Nanobody design against a Pseudomonas NIPSNAP family protein

The target is a NIPSNAP family protein from Pseudomonas, possibly a single domain of it. The site is a helical stretch with both charged and nonpolar side chains, together with the loop and strand that follow it.

Target sequence: MITCHVRYAIDPYQLPAFESYSRQWIGVVTRMGGQHHGYFLPAEGANNIAYCLFSFANLAEYERYRKESELDEECIRLVAEATQQRFILSYERTFLRPVLD

Starting nanobody sequence: QVQLQESGGGLVQAGGSLRLSCAASGRISDKYNLGWYRQAPGKERELVATISTLDKAYYADSVRGRFTIARDNAKNTVYLQMNSLNPEDTAVYYCNAVRWDGGPAGIENYWGQGTQVTVSS

In silico complex, binder last:
């Protein structure tokens, strides 16, 4: 299993938009064969840093999901929303080996 | 880095047609989802059309059936063919290139400077 970790720098004035976007992606990743571990939005400390974690069986399955999402109308709409509103300022994506037990 | 330049805007009579072009400064055709957005005075910028790296086109309801997005990989250019124009299509049209890393991950996001389209009644 491979886990995708994303650290976001978010526009702090657009956190509600990011939260709505994030909720929809949980459903998308799940229906496309991934396991979503959740989004983690600011609570204390920095007001503009968020994280998410989701997993696939391997990188080949992640790549399949990525290509299929480019054809999916819900994914296209979500990407257009993020593109237009610019609530994600920057991100760092890392693939990690999970240790869960 | 990617630079985008729109052209082909102008004044057109209602019912007429225009073709917008957007030239990119780098090879973007198979890395980036390409798109057109527009912003009318006093309104928010809105999606018009996108085309994915796999040539899947998506249109806003207000333009579906009238507008066509296409890309020419050899010329590193994206086009918007706009037919049956009406005054409500009057706006500044912006070209966009976005590399999307799948799921909730972030994006590389580039915008052009815009081209004015004015549709007179």
């Amino acid at each position: 299993m491979i886990t995708c970790h994303v650290r976001y720098a978010i526009d702090p004035y657009q956190l509600p938009a990011f939260e709505s976007y994030s909720r929809q992606w949980i459903g998308v990743v799940t229906r496309m064969g991934g396991q979503h571990h959740g989004y983690f939005l600011p609570a204390e400390g920095a007001n503009n840093i968020a994280y998410c974690l989701f997993s696939f069986a391997n990188l080949a399955e992640y790549e399949r999901y990525r290509k299929e999402s480019e054809l999916d109308e819900e994914c296209i709409r979500l990407v257009a929303e993020a593109t237009q509103q610019r609530f994600i300022l920057s991100y760092e994506r890392t693939f990690l080996r999970p240790v869960l037990d | 880095q990617v630079q985008l330049q729109e052209s082909g805007g102008g004044l057109v009579q209602a019912g007429g047609s225009l073709r917008l072009s957007c030239a990119a400064s780098g090879r973007i055709s198979d890395k980036y989802n390409l798109g057109w957005y527009r912003q009318a005075p006093g309104k928010e910028r809105e999606l018009v059309a996108t085309i994915s790296t796999l040539d899947k086109a998506y249109y806003a309801d207000s333009v579906r059936g009238r507008f066509t997005i296409a890309r020419d990989n050899a010329k590193n250019t994206v086009y918007l063919q706009m037919n049956s124009l009406n005054p409500e299509d009057t706006a500044v049209y912006y070209c966009n290139a976005v590399r999307w890393d799948g799921g909730p991950a972030g994006i590389e996001n580039y915008w052009g400077q815009g081209t004015q389209v004015t549709v007179s009644s």

Numbering runs sequentially along each chain and follows no antibody scheme. None of these binders has been made or tested, so all structures and binding effects are predictions. Each round applies swaps to the parent sequence, meaning the best design so far.

Round 1 tries D101G and G102P in CDR3. Versus the parent sequence, this variant is predicted to be the weaker binder. D101 makes a salt bridge with target R93 and hydrogen bonds with target Y62, Y91 and R93, while G101 holds no lasting contact. P102 settles against target Y62 and R66, which apparently does not make up the loss. The pair is dropped.

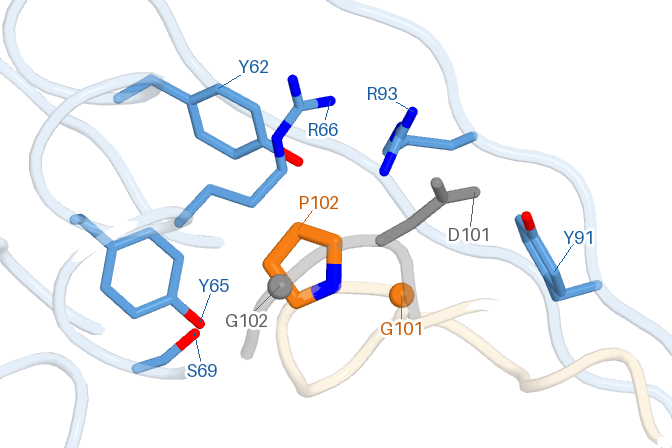
D101G and G102P near target Y62, R66, Y91 and R93, with old side chains gray, new ones orange and target residues blue. The close-ups each come from a single predicted structure, whose polar contacts are dashed; a bond that most other predictions lack is treated as absent in the text.

Round 2 tries P104E and G106A in CDR3. Our model estimates that the pair boosts binding. E104 keeps proline's contacts with target W25 and F54, adding a salt bridge to target R93 and hydrogen bonds to target Y21 and Y65. A106 only grazes the target. Glutamate's polar partners may explain the gain, though neither swap is tried alone here. Both carry forward.

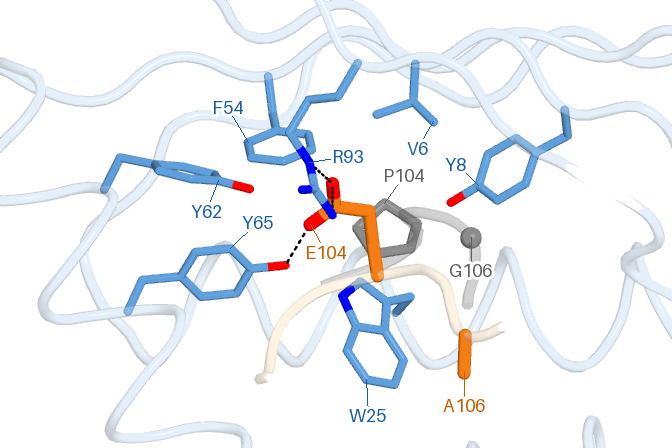
P104E and G106A with target W25, F54, Y65 and R93.

Round 3 combines N33Y in CDR1 with D101G. Following these swaps, the nanobody is predicted to bind more strongly. N33 hardly reaches target E70, whereas Y33 hydrogen-bonds to it and lies against target I76 and V79. A ring tipped with a hydroxyl plausibly suits this mixed surface. Binder position 101 trades a salt bridge with target R66 for a backbone hydrogen bond to target R93. Both swaps are kept.

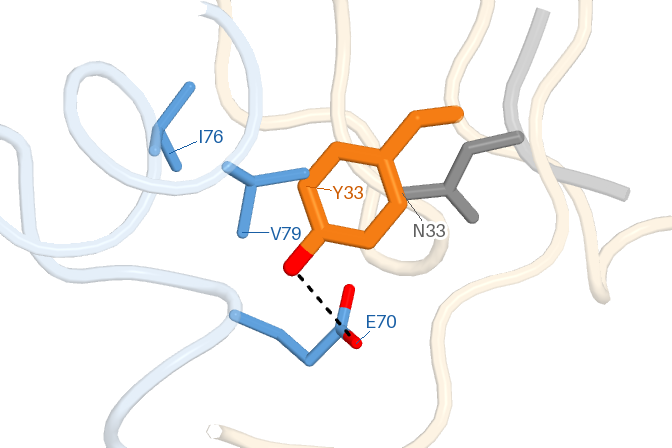
N33Y with target E70, I76 and V79.

Round 4 tries S52E in CDR2. This variant is expected to be a far weaker binder than the parent sequence. S52 hydrogen-bonds to the backbone of target E70 and sits against target I76. The variant cannot be placed reliably, so crowding and repulsion near target E70 are only possible explanations. S52 stays.

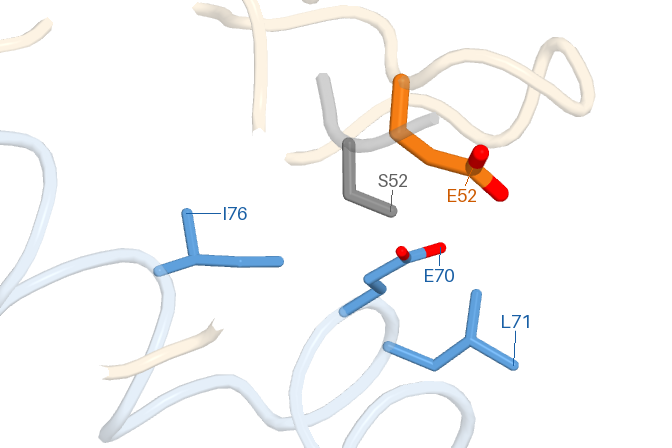
S52E with target E70, L71 and I76.

Round 5 tries T50L in CDR2. Our model estimates that binding is essentially unchanged. T50 only brushes target I76, while leucine rests on target I76, V79 and A80. Losses elsewhere may offset this packing: binder Y33 gives up its hydrogen bond to target E70, and binder W111 leaves target T83. The swap is not kept.

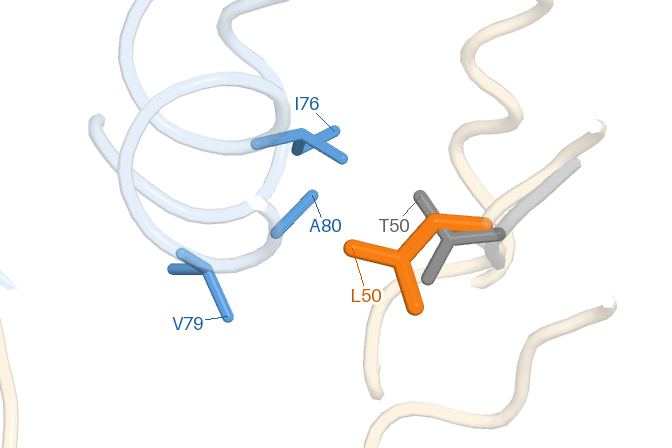
T50L with target I76, V79 and A80.

Round 6 pairs T53Y in CDR2 with G101E. With these swaps, the nanobody is expected to bind more weakly. Y53 still hydrogen-bonds to target E70 but lacks threonine's additional backbone bond. E101 forms a salt bridge with target R66 in place of glycine's bond to target R93. Binder Y33 also loses target V79, and binder R45 its bond to target Q84. These losses seem to outweigh the new charge pair, and neither swap is kept.

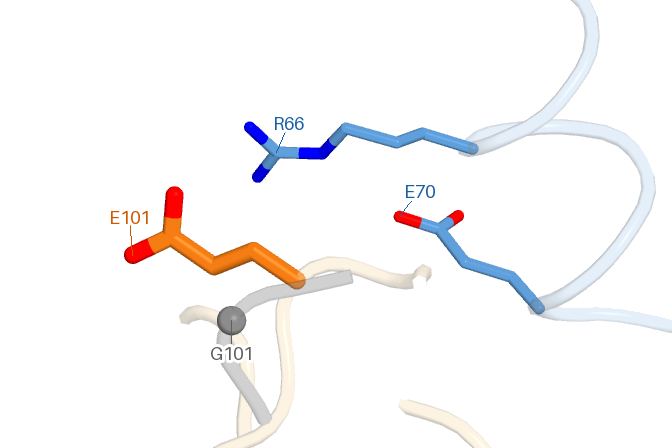
G101E with target R66 and E70, the old binder overlaid on the new pose.

Round 7 tries S52G and Y58W in CDR2. Versus the parent sequence, this is predicted to be a much weaker binder. Glycine gives up serine's hold on target E70 and I76. Y58 spans target E73, I76 and R77, but the larger tryptophan meets only E73. Either change could loosen CDR2 from the helical stretch, and both are discarded.

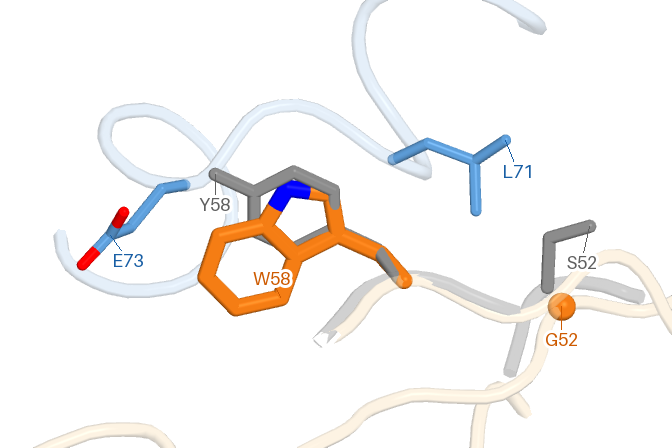
S52G and Y58W with target L71 and E73, the old binder overlaid on the new pose.

Round 8 tries G102P and A105R in CDR3. Our model estimates that they improve binding. Neither new residue makes much contact, and R105 loses alanine's packing against target I88 and Y91. However, binder W100 now lies against those two residues, and the backbone bond of binder G101 moves from target R93 to Y91. Proline restricts the backbone, so the pair may favor a different loop shape. Both carry forward. The parent sequence now includes the two swaps rejected in round 1, suggesting that their effect depends on the surrounding residues.

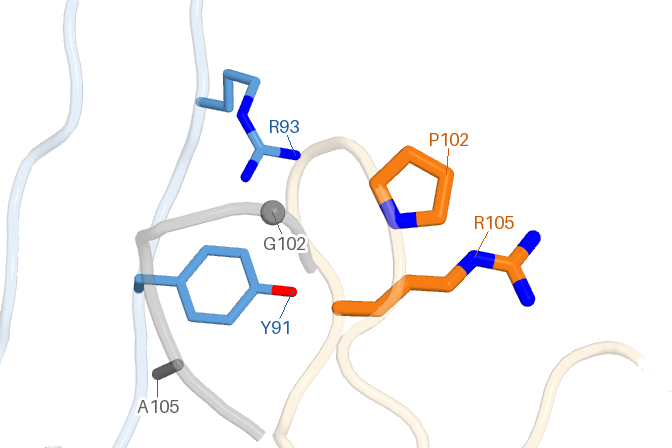
G102P and A105R with target Y91 and R93, the old binder overlaid on the new pose.

Round 9 tries the reversal E104P. Following this swap, the nanobody is predicted to bind about as strongly as before. In the current parent, E104 only skims target Y91, and proline instead leans on target E92. With its round 2 contacts already gone, glutamate seems to have little to lose. The parent keeps E104.

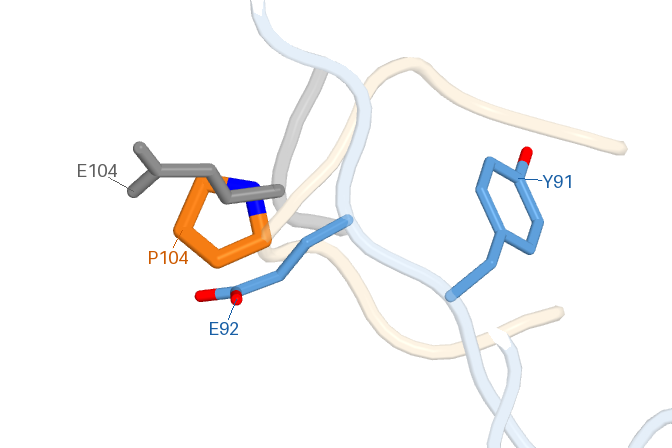
E104P with target Y91 and E92.

Round 10 tries N109L in CDR3. The variant is expected to be the weaker binder by a wide margin. Asparagine hydrogen-bonds to the backbone of target T83. Leucine touches target T83 and R86 but has no polar group to make that bond, and binder W111 also loses target T83. Nonpolar contact appears a poor substitute here, and N109 stays.

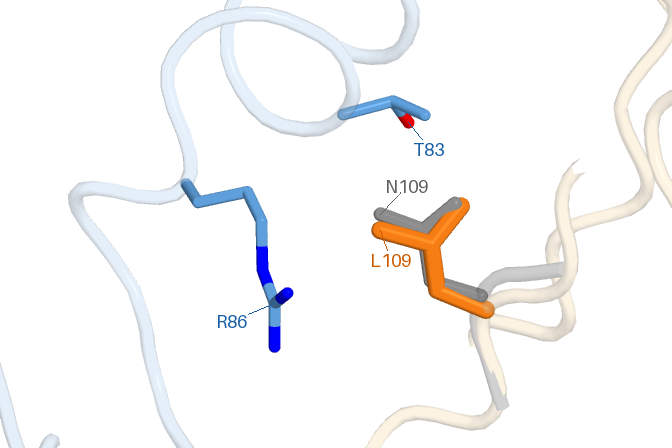
N109L with target T83 and R86.

Round 11 combines T53I in CDR2 with W100L in CDR3. Our model estimates that they sharply diminish binding. I53 still touches target E70 but loses threonine's hydrogen bonds to it. W100 covers target V79, A82, I88 and Y91 and hydrogen-bonds to target T83, while leucine reaches only V79. Either loss could be responsible, and a new salt bridge from binder K56 to target E73 does not compensate. Both swaps are dropped.

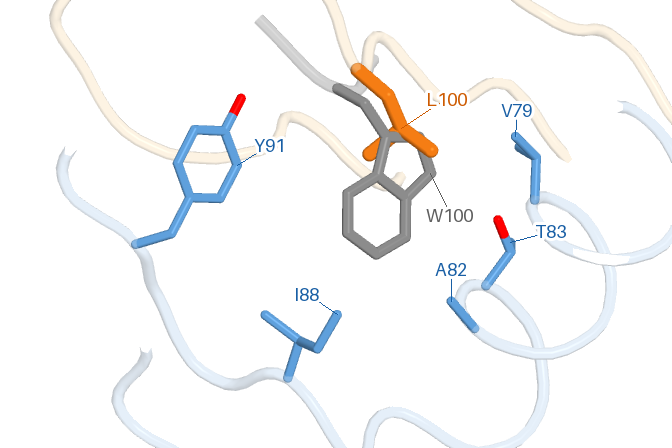
W100L with target V79, A82, T83, I88 and Y91.

Round 12 retries T50L, now with I107W in CDR3. After these swaps, predicted binding is much weaker. L50 meets target I76 and A80, and W107 adds target A82 to isoleucine's contacts with target I88 and Y91. Meanwhile binder W100 loses target A82 and I88, and binder Y33 loses target I76. The two tryptophans may compete for one patch, although T50L, neutral in an earlier parent, could also contribute. Neither is kept.

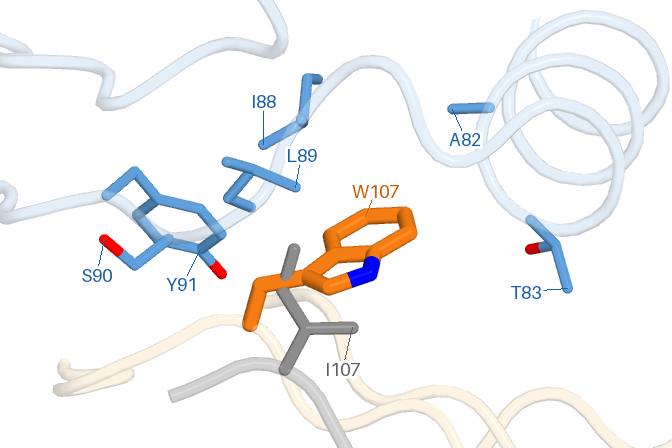
I107W with target A82, I88 and Y91.

Round 13 tries R105W and N109S in CDR3. Versus the parent sequence, the variant is predicted to bind more weakly. W105 lies against target V6, Y91 and R93, where arginine makes little contact. Yet S109 lacks the hydrogen bond to target T83, and binder W100 comes away from target I88 and Y91. The missing bond echoes round 10, though the two swaps cannot be separated. The parent is unchanged.

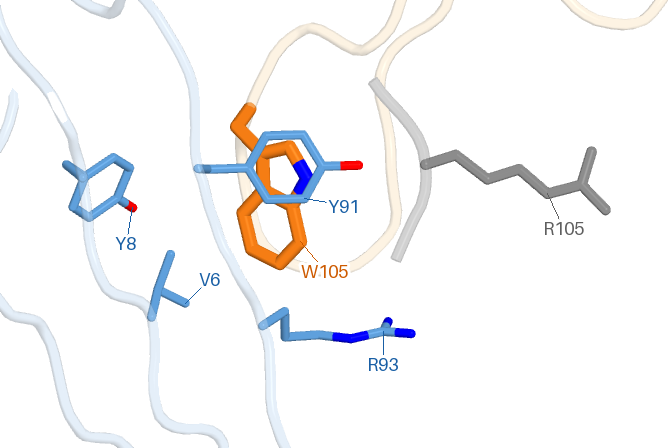
R105W with target V6, Y8, Y91 and R93, the old binder overlaid on the new pose.

Round 14 tries the reversal A106G. Our model estimates that it strengthens binding. Neither residue holds a contact with the target. Elsewhere, binder framework residue R64 gains a salt bridge to target E73, and binder P102 settles onto target Y91 as binder G101 loses its bond there. Glycine's flexibility may ease the loop's fit, but the contacts give no direct explanation. The swap carries forward.

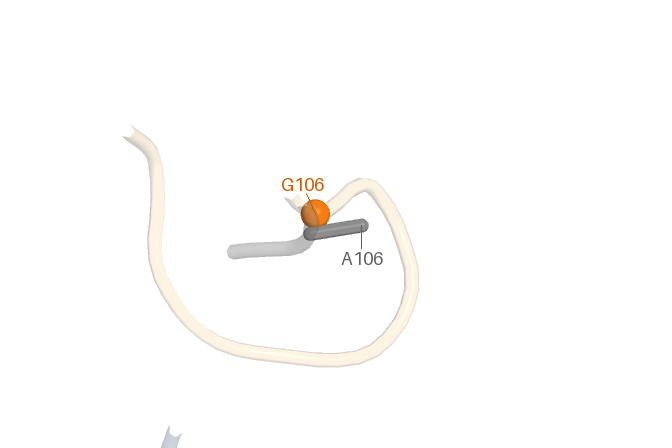
A106G, with no target residue near enough to draw.

Round 15 tries K56I in CDR2. Following this swap, the nanobody is expected to bind far more weakly. Lysine lies across target L71 and I76, while isoleucine keeps only L71. Binder S52 also loses its bond to target E70 and its contact with I76, and binder Y58 leaves target R77. A shorter, branched side chain seems to unsettle its neighbors, and K56 stays.

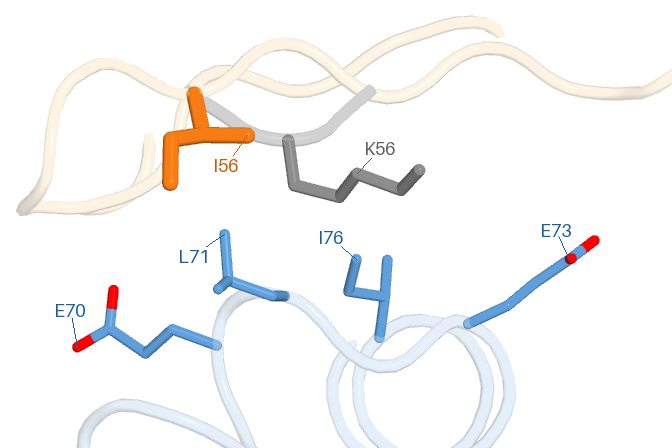
K56I with target E70, L71, E73 and I76.

Round 16 tries I107F. Compared with the parent sequence, this is predicted to be the weaker binder. Isoleucine sits against target I88 and Y91, whereas phenylalanine meets target L89 instead, and binder P102 loses target Y91. Together with round 12, this suggests that aromatic bulk fits poorly here. I107 stays.

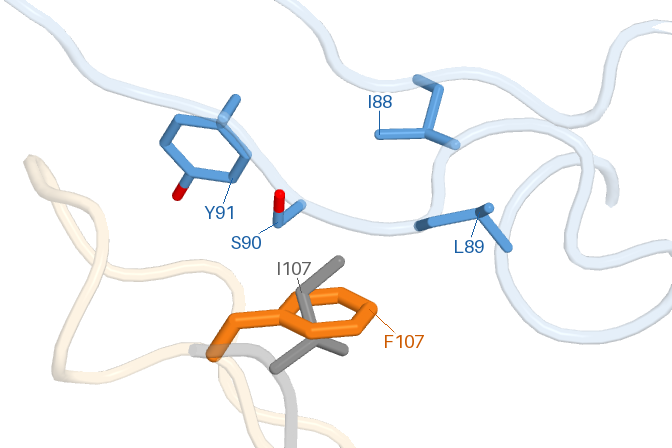
I107F with target I88, L89, S90 and Y91.

Round 17 tries N96Y and G103T in CDR3. Our model estimates that they greatly reduce binding. Y96 presses on target T83, which asparagine only brushes, and binder N109 loses its hydrogen bond there. G103 pairs backbone to backbone with target Y91, while threonine holds no stable contact. Either lost bond could matter, and both swaps are dropped.

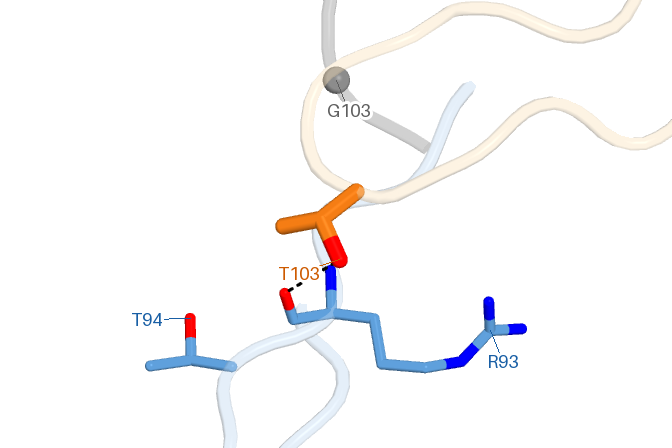
G103T with target R93 and T94, the old binder overlaid on the new pose.

Round 18 tries N96S. After this swap, the nanobody is predicted to bind more weakly. N96 has only a glancing contact with target T83, and serine has no steady one. So small a difference does not explain the result. N96 stays.

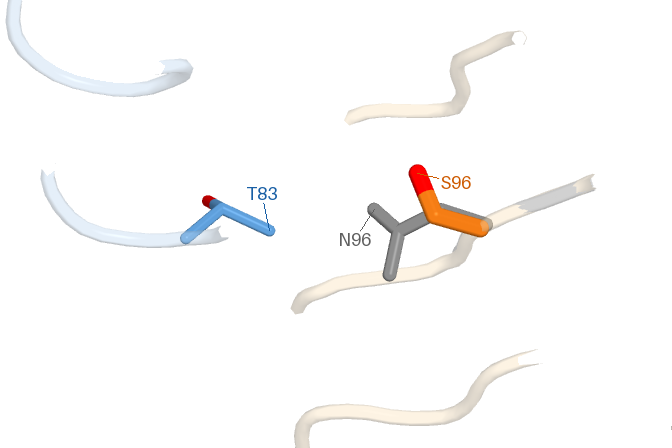
N96S with target T83.

The best design overall comes from round 14 and differs from the start by N33Y, D101G, G102P, P104E and A105R. It is predicted to bind far better than the starting nanobody, and its interface is modelled with confidence.

Final nanobody sequence: QVQLQESGGGLVQAGGSLRLSCAASGRISDKYYLGWYRQAPGKERELVATISTLDKAYYADSVRGRFTIARDNAKNTVYLQMNSLNPEDTAVYYCNAVRWGPGERGIENYWGQGTQVTVSS

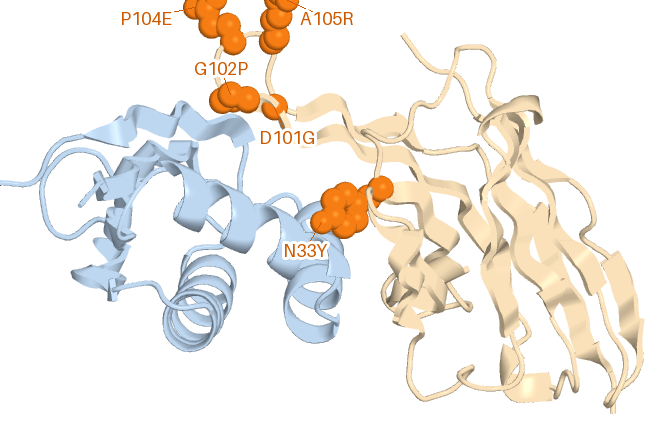
The whole final complex, with the target pale blue, the binder pale orange and side chains that differ from the start as orange spheres.

Along the helical stretch, the predictions favor hydroxyl-bearing binder residues around target E70: tyrosine at 33, serine at 52 and threonine at 53. Binder K56 and Y58 supply a long side chain and an aromatic ring beside target I76, while framework residues Y37, R45, L47 and W111 cover target A80, T83 and Q84. In CDR3, the predictions favor tryptophan at 100 and the smaller isoleucine at 107 against target I88, glycine at 103 for backbone pairing with target Y91, and asparagine at 96 and 109, the latter bonding to the backbone of target T83. Binder P102 with R105, and glycine at 106, seem to help through loop shape. The predictions argue against glutamate at 52, isoleucine at 56, aromatics at 107, and added packing that costs an established hydrogen bond or displaces W100.